# An antibody Fv against a PaaI family thioesterase

The starting design was an antibody Fv lying across the strands and neighboring loops of a PaaI family thioesterase from Pseudomonadota. All structures and binding outcomes here were computed, and none was measured experimentally.

Target: MGAVHVRPEDGVVRVRMVPEVRHSNLREHMHGGALLGFMDMALFAAVRGFGVLTAGPASTIDLSAQFISGAELSEPLEARVELLRETGRMLFLRGLIVQSHGNVASFSGTVRKPPAR

Starting design: VH: DVQLQESGPSLVKPSQTLSLTCSVTGDSITSNFWSWIRKFPGNRLEYMGYVFNSRSKYYNPSLKSRISITRDTSKNQYYLDLNSVTTEDTATYYCANDHLSYWGQGTLVTVSA VL: DIVLTQSPATLSVTPGNSVSLSCRASQSVGFFLHWYQQKSHESPRLLIKYASKLESGIPSRFRGRGRGTRFRLSINSVETEDFGMYFCQQDEESPNTFGGGTKLEIK

The two are predicted to dock like this:
């Protein structure tokens, strides 16, 4: 996975990554497995960007994705991640991955917080 | 393709609220950032903020509590409200998409007594 | 806020010659630097995104390069339609900011 940049804003965390050639399929697009990996990483980057998870291991409980269009290798991917709800144990999030040509994918996920001590 | 068009008054009195509408055609405003930018006399550009959805928006700290950006998805429009304007808010106001690749034509708003 | 400083403020050129415009960021913006053209009475037009990627429909005589804090826009063999204002813009860090612009004018 390429270099990842996190830009927190109000109500959304923007997680950006520059694709690398090793992430491509033979059709010059980022393959779906790499996009899923980015979505999972974006969930964790976002929960830290929201300031709701600062220490300890967290786990992804689920991740659901819809692939909308091919991801271009020639420009960054940006995941726009929102925190829908925080409970004592769980963080509920959704995200939209975009490039300048339009929407690449949508996803949702649930992250379990590490136990408090 | 995507077209944006600003509308609203060209003259606003000091201390009042500047209100503008951006009409979007060729794309739905429901899931992307939709931005406002202004250009002051002297060619200085300022990014004002965006609306993402009903729960998420961003405002430039320089505008803080004076700015509100809202949307109406049934009309495919989004709006700028800038409160308590002064003559320093005289500028050409542009609406633009999230990547700033599509811009409206701009509308000059003069703040004058 | 990240300050983008463009130089020169004004650049006079005879059509057919080549020019280079500078944009310097007060801190690293990585590749998140974009270039716009604005002619009189027109809206800004995106030329270059992500430092070096030419926007669709923009002539190949425009070329962007740079990374981090130093960026350049080159125009090879300037044409009469190229005169106007040029702005750089960063979206690495909130708020998005623009440079002060370079005016490209006929010599």
């Amino acid at each position: 996975m390429g270099a990842v940049h996190v830009r927190p804003e109000d109500g959304v965390v923007r997680v950006r990554m520059v694709p690398e050639v090793r992430h491509s399929n033979l059709r010059e697009h980022m393959h779906g497995g790499a996009l899923l990996g980015f979505m999972d990483m974006a969930l964790f980057a976002a929960v830290r960007g929201f300031g709701v998870l600062t220490a300890g291991p967290a786990s992804t409980i689920d991740l659901s994705a819809q692939f909308i269009s091919g991801a271009e290798l020639s420009e960054p991917l940006e995941a726009r991640v929102e925190l829908l709800r925080e409970t004592g144990r769980m963080l509920f999030l959704r995200g939209l991955i975009v490039q300048s040509h339009g929407n690449v994918a949508s996803f949702s996920g649930t992250v379990r917080k590490p136990p408090a001590r | 393709d995507v077209q944006l068009q600003e509308s609203g008054p060209s003259l606003v009195k000091p201390s009042q609220t500047l209100s503008l509408t951006c009409s979007v055609t060729g794309d739905s405003i429901t899931s992307n950032f939709w931005s406002w930018i202004r250009k002051f006399p002297g060619n200085r550009l300022e990014y004002m903020g965006y609306v993402f959805n009903s729960r998420s928006k961003y405002y430039n700290p320089s505008l803080k509590s004076r700015i509100s950006i809202t949307r109406d998805t049934s009309k495919n429009q989004y709006y700028l409200d800038l409160n308590s304007v002064t003559t320093e808010d005289t500028a050409t106001y542009y609406c633009a998409n999230d990547h700033l690749s599509y811009w409206g034509q701009g509308t000059l708003v003069t703040v004058s007594a | 806020d990240i300050v983008l400083t463009q130089s020169p403020a004004t650049l006079s050129v005879t059509p057919g010659n080549s020019v280079s415009l500078s944009c310097r960021a007060s801190q690293s913006v990585g590749f998140f630097l974009h270039w716009y053209q604005q002619k009189s009475h027109e809206s800004p037009r995106l030329l270059i995104k992500y430092a070096s990627k030419l926007e669709s429909g923009i002539p190949s005589r425009f070329r962007g390069r740079g990374r981090g804090t130093r960026f350049r826009l080159s125009i090879n063999s300037v044409e009469t339609e190229d005169f106007g204002m040029y702005f750089c813009q960063q979206d690495e860090e909130s708020p998005n900011t623009f440079g002060g612009g370079t005016k490209l004018e006929i010599k």

Numbering is sequential along each chain. Binder residues carry HC (heavy chain) or LC (light chain), and residues without a prefix belong to the target.

HC F33 and HC F52 rested against V12 and R80, while HC D98 formed a salt bridge with R80. LC CDR3 met H5, R7, E9 and R16, and LC F32 and LC Y50 flanked P76. Each variant was built on the best design so far and compared with it.

## LC CDR1 and the P76 loop

The predicted effect of LC F31M + LC F32W on binding was favorable. LC F31 had made no steady contact, whereas the flexible methionine reached V18 and P76. The larger tryptophan ring kept R16 and P76 and added H5. Broader nonpolar coverage probably helped, and both swaps were carried forward.

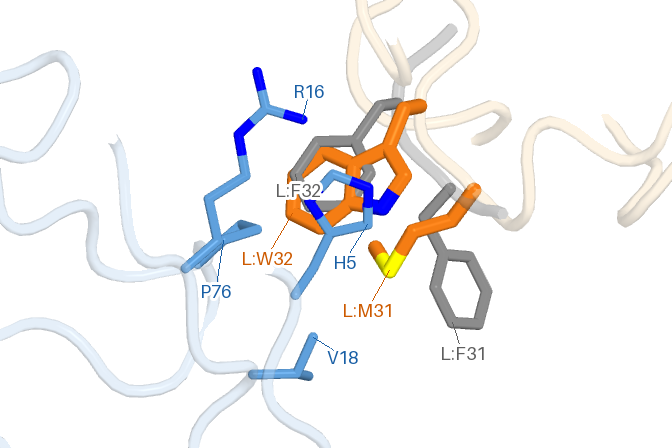
LC F31M + LC F32W beside H5, R16, V18 and P76, with old side chains gray, new ones orange and target residues blue. The close-ups each come from a single predicted structure, whose polar contacts are dashed; the text goes by what most predictions agree on, which may be fewer bonds.

## The strand face around R80

The next change was HC S56F + LC D91N, and modelled binding stayed about the same. HC S56 had hydrogen-bonded to E82 and the G11 backbone. Phenylalanine instead lay against V12, R80, E82, G95 and L96 in a shifted pose, while LC N91 lacked the aspartate's salt bridge to R16. Gains and losses may have cancelled, and neither swap was kept.

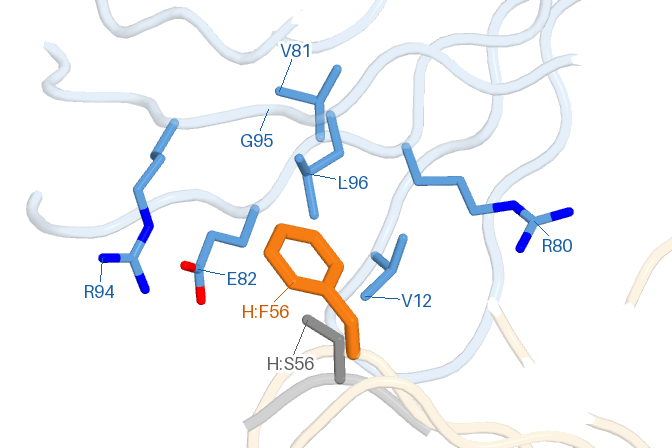
HC S56F near V12, R80, E82 and L96, with the old binder laid onto the new pose.

HC F33S + HC D98Q came out as unfavorable for predicted binding. The ring of HC F33 had covered V12, R14 and R80, but serine offered only a hydrogen bond to R80. Glutamine replaced the R80 salt bridge with hydrogen bonds to E78 and R80, which suggests that neutral polar contacts were poor substitutes here.

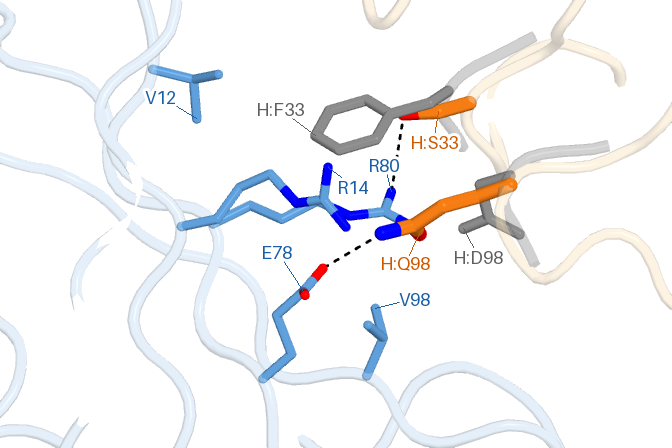
HC F33S + HC D98Q with V12, R14, E78 and R80.

Once HC F33D + HC F52K was in the sequence, computed affinity was far lower. HC D33 formed a salt bridge with R80 and HC K52 with E82, but the aromatic packing disappeared, as did the HC N53 bond to E82. Charged groups are costly to strip of water, so the bridges probably could not repay those losses.

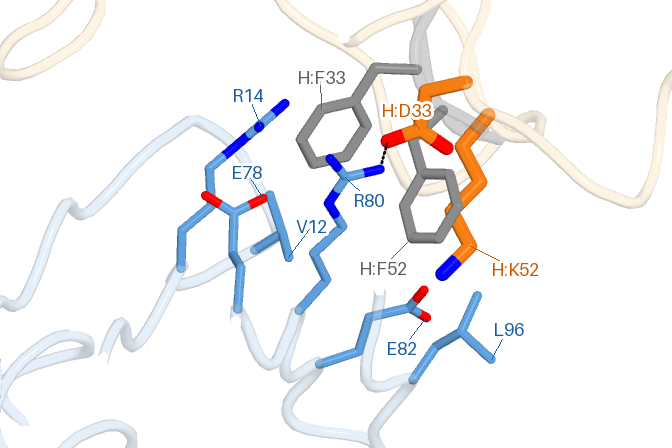
HC F33D + HC F52K with V12, R14, R80 and E82.

## Around E9, P76 and H5

The HC Y58K + LC Y50R variant was expected to bind far more weakly than the best design so far. HC Y58 had leaned on E9, and LC Y50 on E75 and P76. Positive charges might seem suited to those glutamates, yet the variant had no reliable pose, so contacts could not explain the drop.

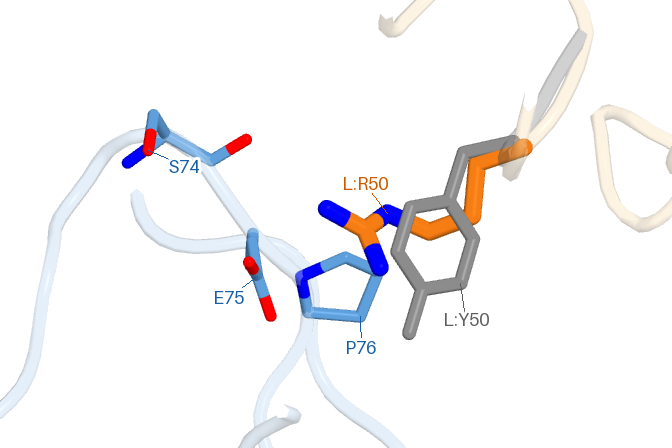
LC Y50R near S74, E75 and P76, with the variant laid onto the earlier design's pose.

For LC M31V + LC S94L, the predicted effect was strongly unfavorable. Valine is shorter than the methionine that reached V18 and P76, and leucine cannot make the serine's side-chain hydrogen bonds to R7 and E9. Either could have mattered, but the placement was too uncertain to tell.

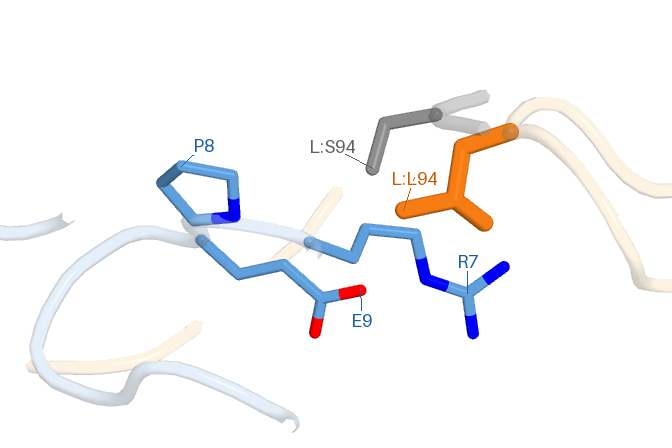
LC S94L beside R7, P8 and E9.

Making HC S31T + HC F33S + HC Y50F brought a steep decline in modelled binding. HC S31 had only grazed L96 and N103. The other swaps removed the ring over V12, R14 and R80 and the hydroxyl suited to bonding with E9. These were plausible causes, although no dependable pose emerged.

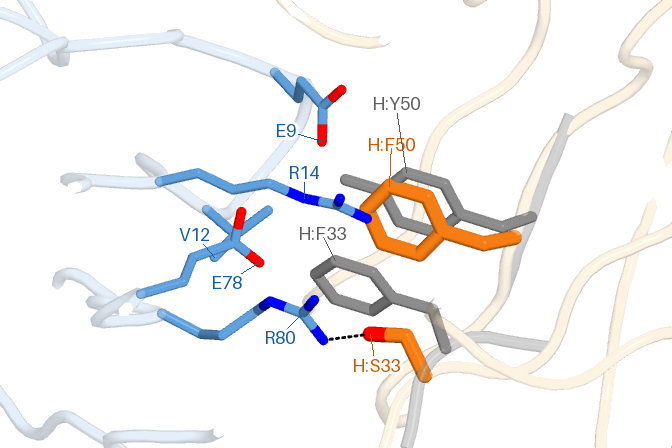
HC Y50F + HC F33S with E9, V12, R14 and R80.

HC F33Y + LC W32F + LC E92Q was unfavorable for computed binding. HC Y33 touched R80 but lost V12 and R14, and LC F32 no longer reached H5. LC Q92 stayed against H5 without the glutamate's hydrogen bonds. Contact thinned at every swapped site, so none could be blamed alone.

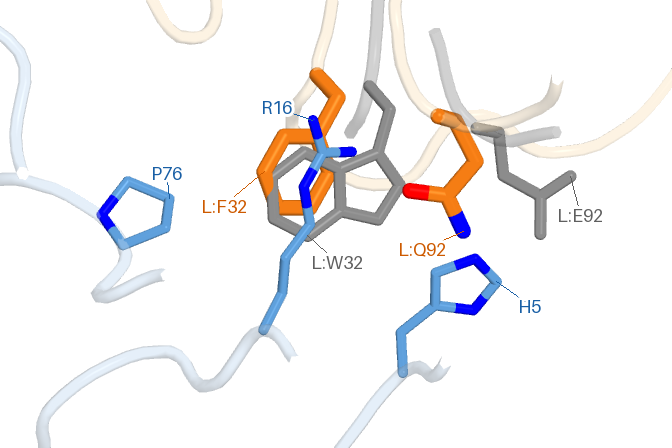
LC E92Q + LC W32F with H5, R16 and P76.

## The CDR3 loops and their neighbors

With HC S31T + HC H99Y in place, predicted affinity was higher. HC T31 remained as peripheral as the serine. HC H99 had touched only S100, whereas the longer tyrosine lay along V98, Q99 and S100. That made tyrosine the likelier contributor, though it was not tested alone. Both swaps were kept.

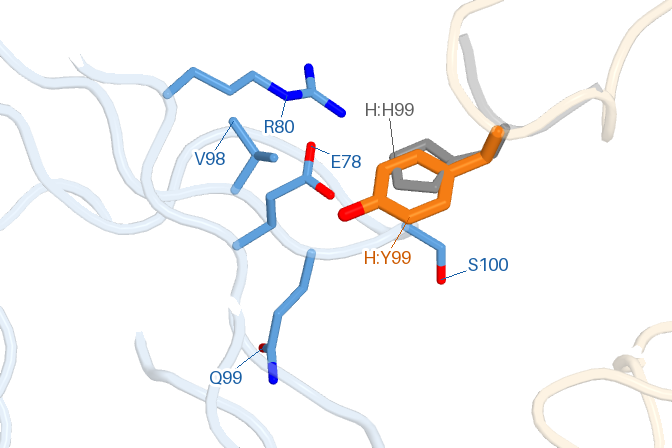
HC H99Y beside V98, Q99 and S100.

The HC D98Q + LC D91E variant was expected to bind much more weakly. Glutamine again traded the R80 salt bridge for hydrogen bonds. LC E91 kept the aspartate's contacts and added a bridge to R14, but HC F33 lost R14 and HC Y99 lost V98. Both variants containing HC D98Q fared worse, hinting that the charge mattered.

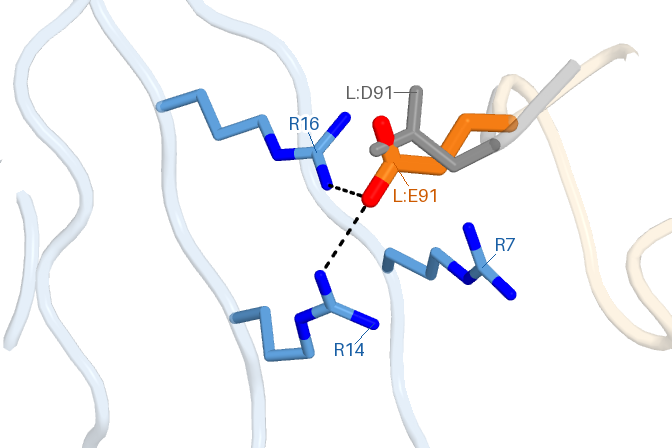
LC D91E among R7, R14 and R16.

The predicted effect of HC S56L + LC E93D was about nil. Leucine gave up the serine's bonds to G11 and E82 to nestle against V12, R80, E82 and L96, while LC position 93 still only brushed R7. As with phenylalanine, added bulk seemed to exchange contacts without profit, and the pair was dropped.

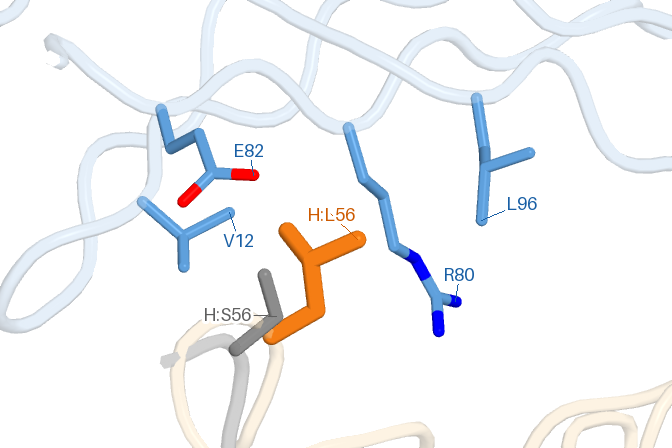
HC S56L near V12, R80, E82 and L96, with the old binder laid onto the new pose.

Introducing LC W32H + LC N96W led to a large decline in modelled binding. Histidine shrank the ring that had spanned H5, R16 and P76, and bulky tryptophan replaced an asparagine bonded to R7. Without a trustworthy pose, the cause remained open.

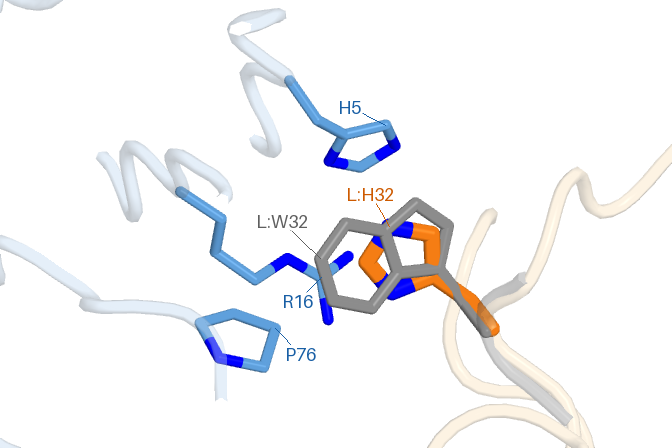
LC W32H near H5, R16 and P76, with the variant laid onto the earlier design's pose.

## LC position 92 and H5

HC R55Q + LC E92N was roughly neutral for predicted binding and was not kept. HC position 55 skimmed D10 and G11 before and after. LC N92 preserved the hydrogen bonds to H5 but lost the packing, suggesting that neither original charge was essential.

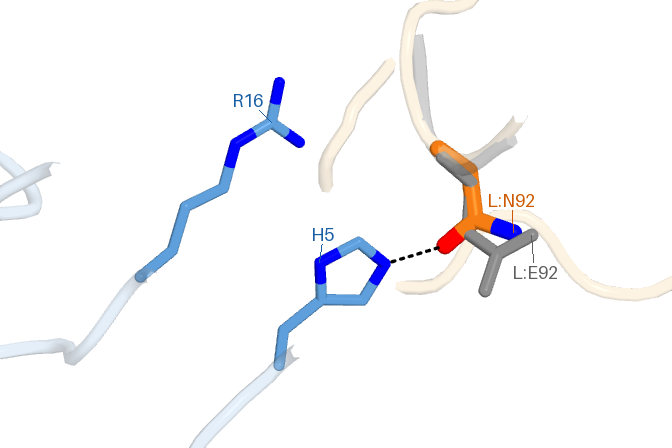
LC E92N beside H5 and R16.

Once HC T31L + LC E92L was introduced, computed affinity was essentially unchanged. HC L31 stayed at the margin. LC L92 lay against H5 without the glutamate's hydrogen bonds, and its backbone bonded to R16. The site apparently tolerated a nonpolar residue, but neither swap was retained.

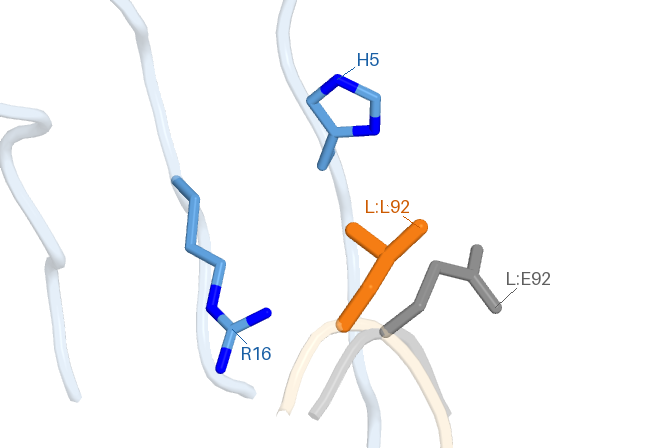
LC E92L beside H5 and R16.

The HC Y58N + LC Y50F + LC E92F variant was expected to bind more strongly. HC N58 still touched E9, and LC F50 covered E75 and P76 as tyrosine had. LC F92 lost the side-chain hydrogen bond to H5 but lay against it, with backbone bonds to both H5 and R16. An aromatic ring may suit that histidine, although no swap was isolated. All three were carried forward.

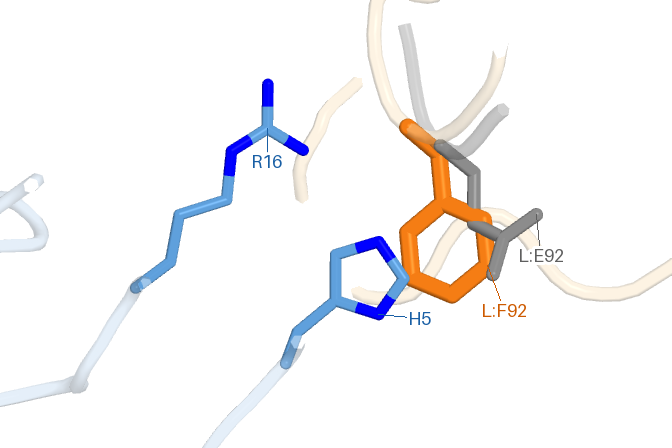
LC E92F beside H5 and R16.

## Around S100 and R7

For HC Y99F + LC F50Y + LC N96R, the predicted effect was unfavorable. HC F99 kept S100 but lost V98 and Q99, while LC Y50 touched the same residues as the phenylalanine. LC R96 replaced a hydrogen bond to R7 with a positive charge near R7 and R14. Repulsion and reduced packing were both plausible costs.

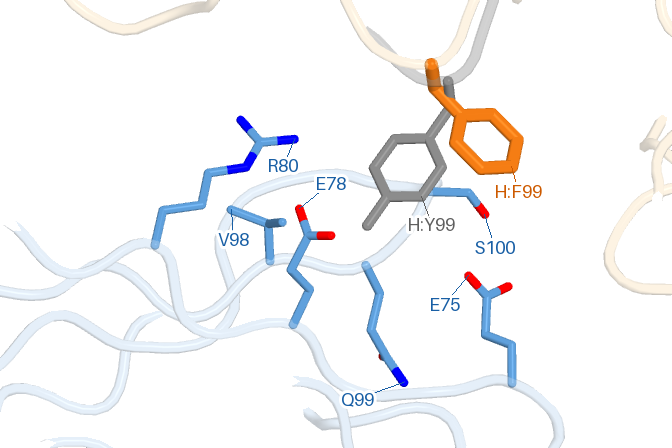
HC Y99F beside V98, Q99 and S100.

The change LC W32L + LC N96W produced a sharp decline in modelled binding, with no convincing pose. Leucine removed the ring against R16 and P76, and the asparagine that bonded to R7 was gone. Both variants with LC N96W fared badly, but both also lost LC W32, so the effects could not be separated.

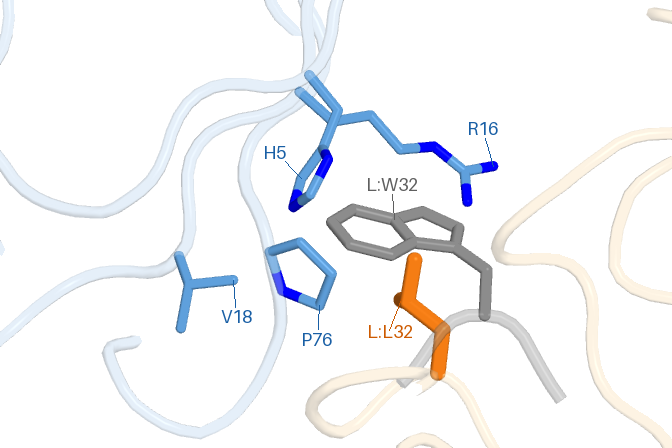
LC W32L near H5, R16, V18 and P76.

## What the target wants

The best design overall carried HC S31T + HC Y58N + HC H99Y and LC F31M + LC F32W + LC Y50F + LC E92F. It had a confidently modelled interface and was predicted to bind far better than the start.

Final design: VH: DVQLQESGPSLVKPSQTLSLTCSVTGDSITTNFWSWIRKFPGNRLEYMGYVFNSRSKNYNPSLKSRISITRDTSKNQYYLDLNSVTTEDTATYYCANDYLSYWGQGTLVTVSA VL: DIVLTQSPATLSVTPGNSVSLSCRASQSVGMWLHWYQQKSHESPRLLIKFASKLESGIPSRFRGRGRGTRFRLSINSVETEDFGMYFCQQDFESPNTFGGGTKLEIK

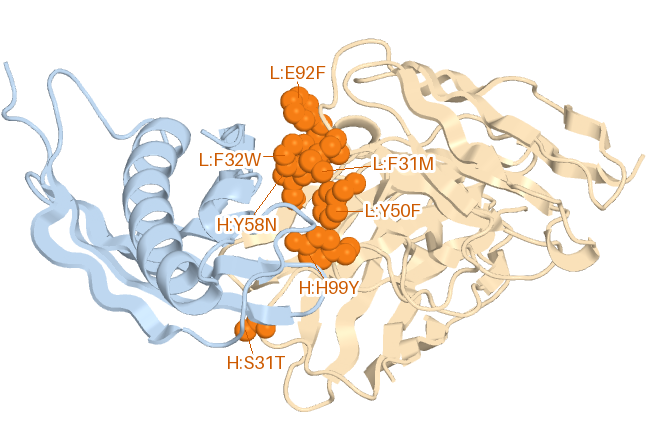
The whole final complex, with the target pale blue, the binder pale orange and side chains that differ from the start as orange spheres.

The predictions favored broad packing around a few polar anchors, although swaps were always tested in groups. On the strand face, that meant phenylalanines at HC 33 and HC 52, aspartate at HC 98 facing R80, and tyrosines at HC 50 for E9 and HC 99 for V98 through S100. Around P76 and H5, it meant methionine at LC 31 and aromatic rings at LC 32, LC 50 and LC 92. Near R7 and R16, the predictions favored keeping the compact, polar LC S94 and LC N96, along with LC D91.

HC 31, HC 55 and HC 56 appeared tolerant. The predictions argued against trading central rings for small or charged side chains, neutralizing HC D98, or placing bulk or positive charge beside R7.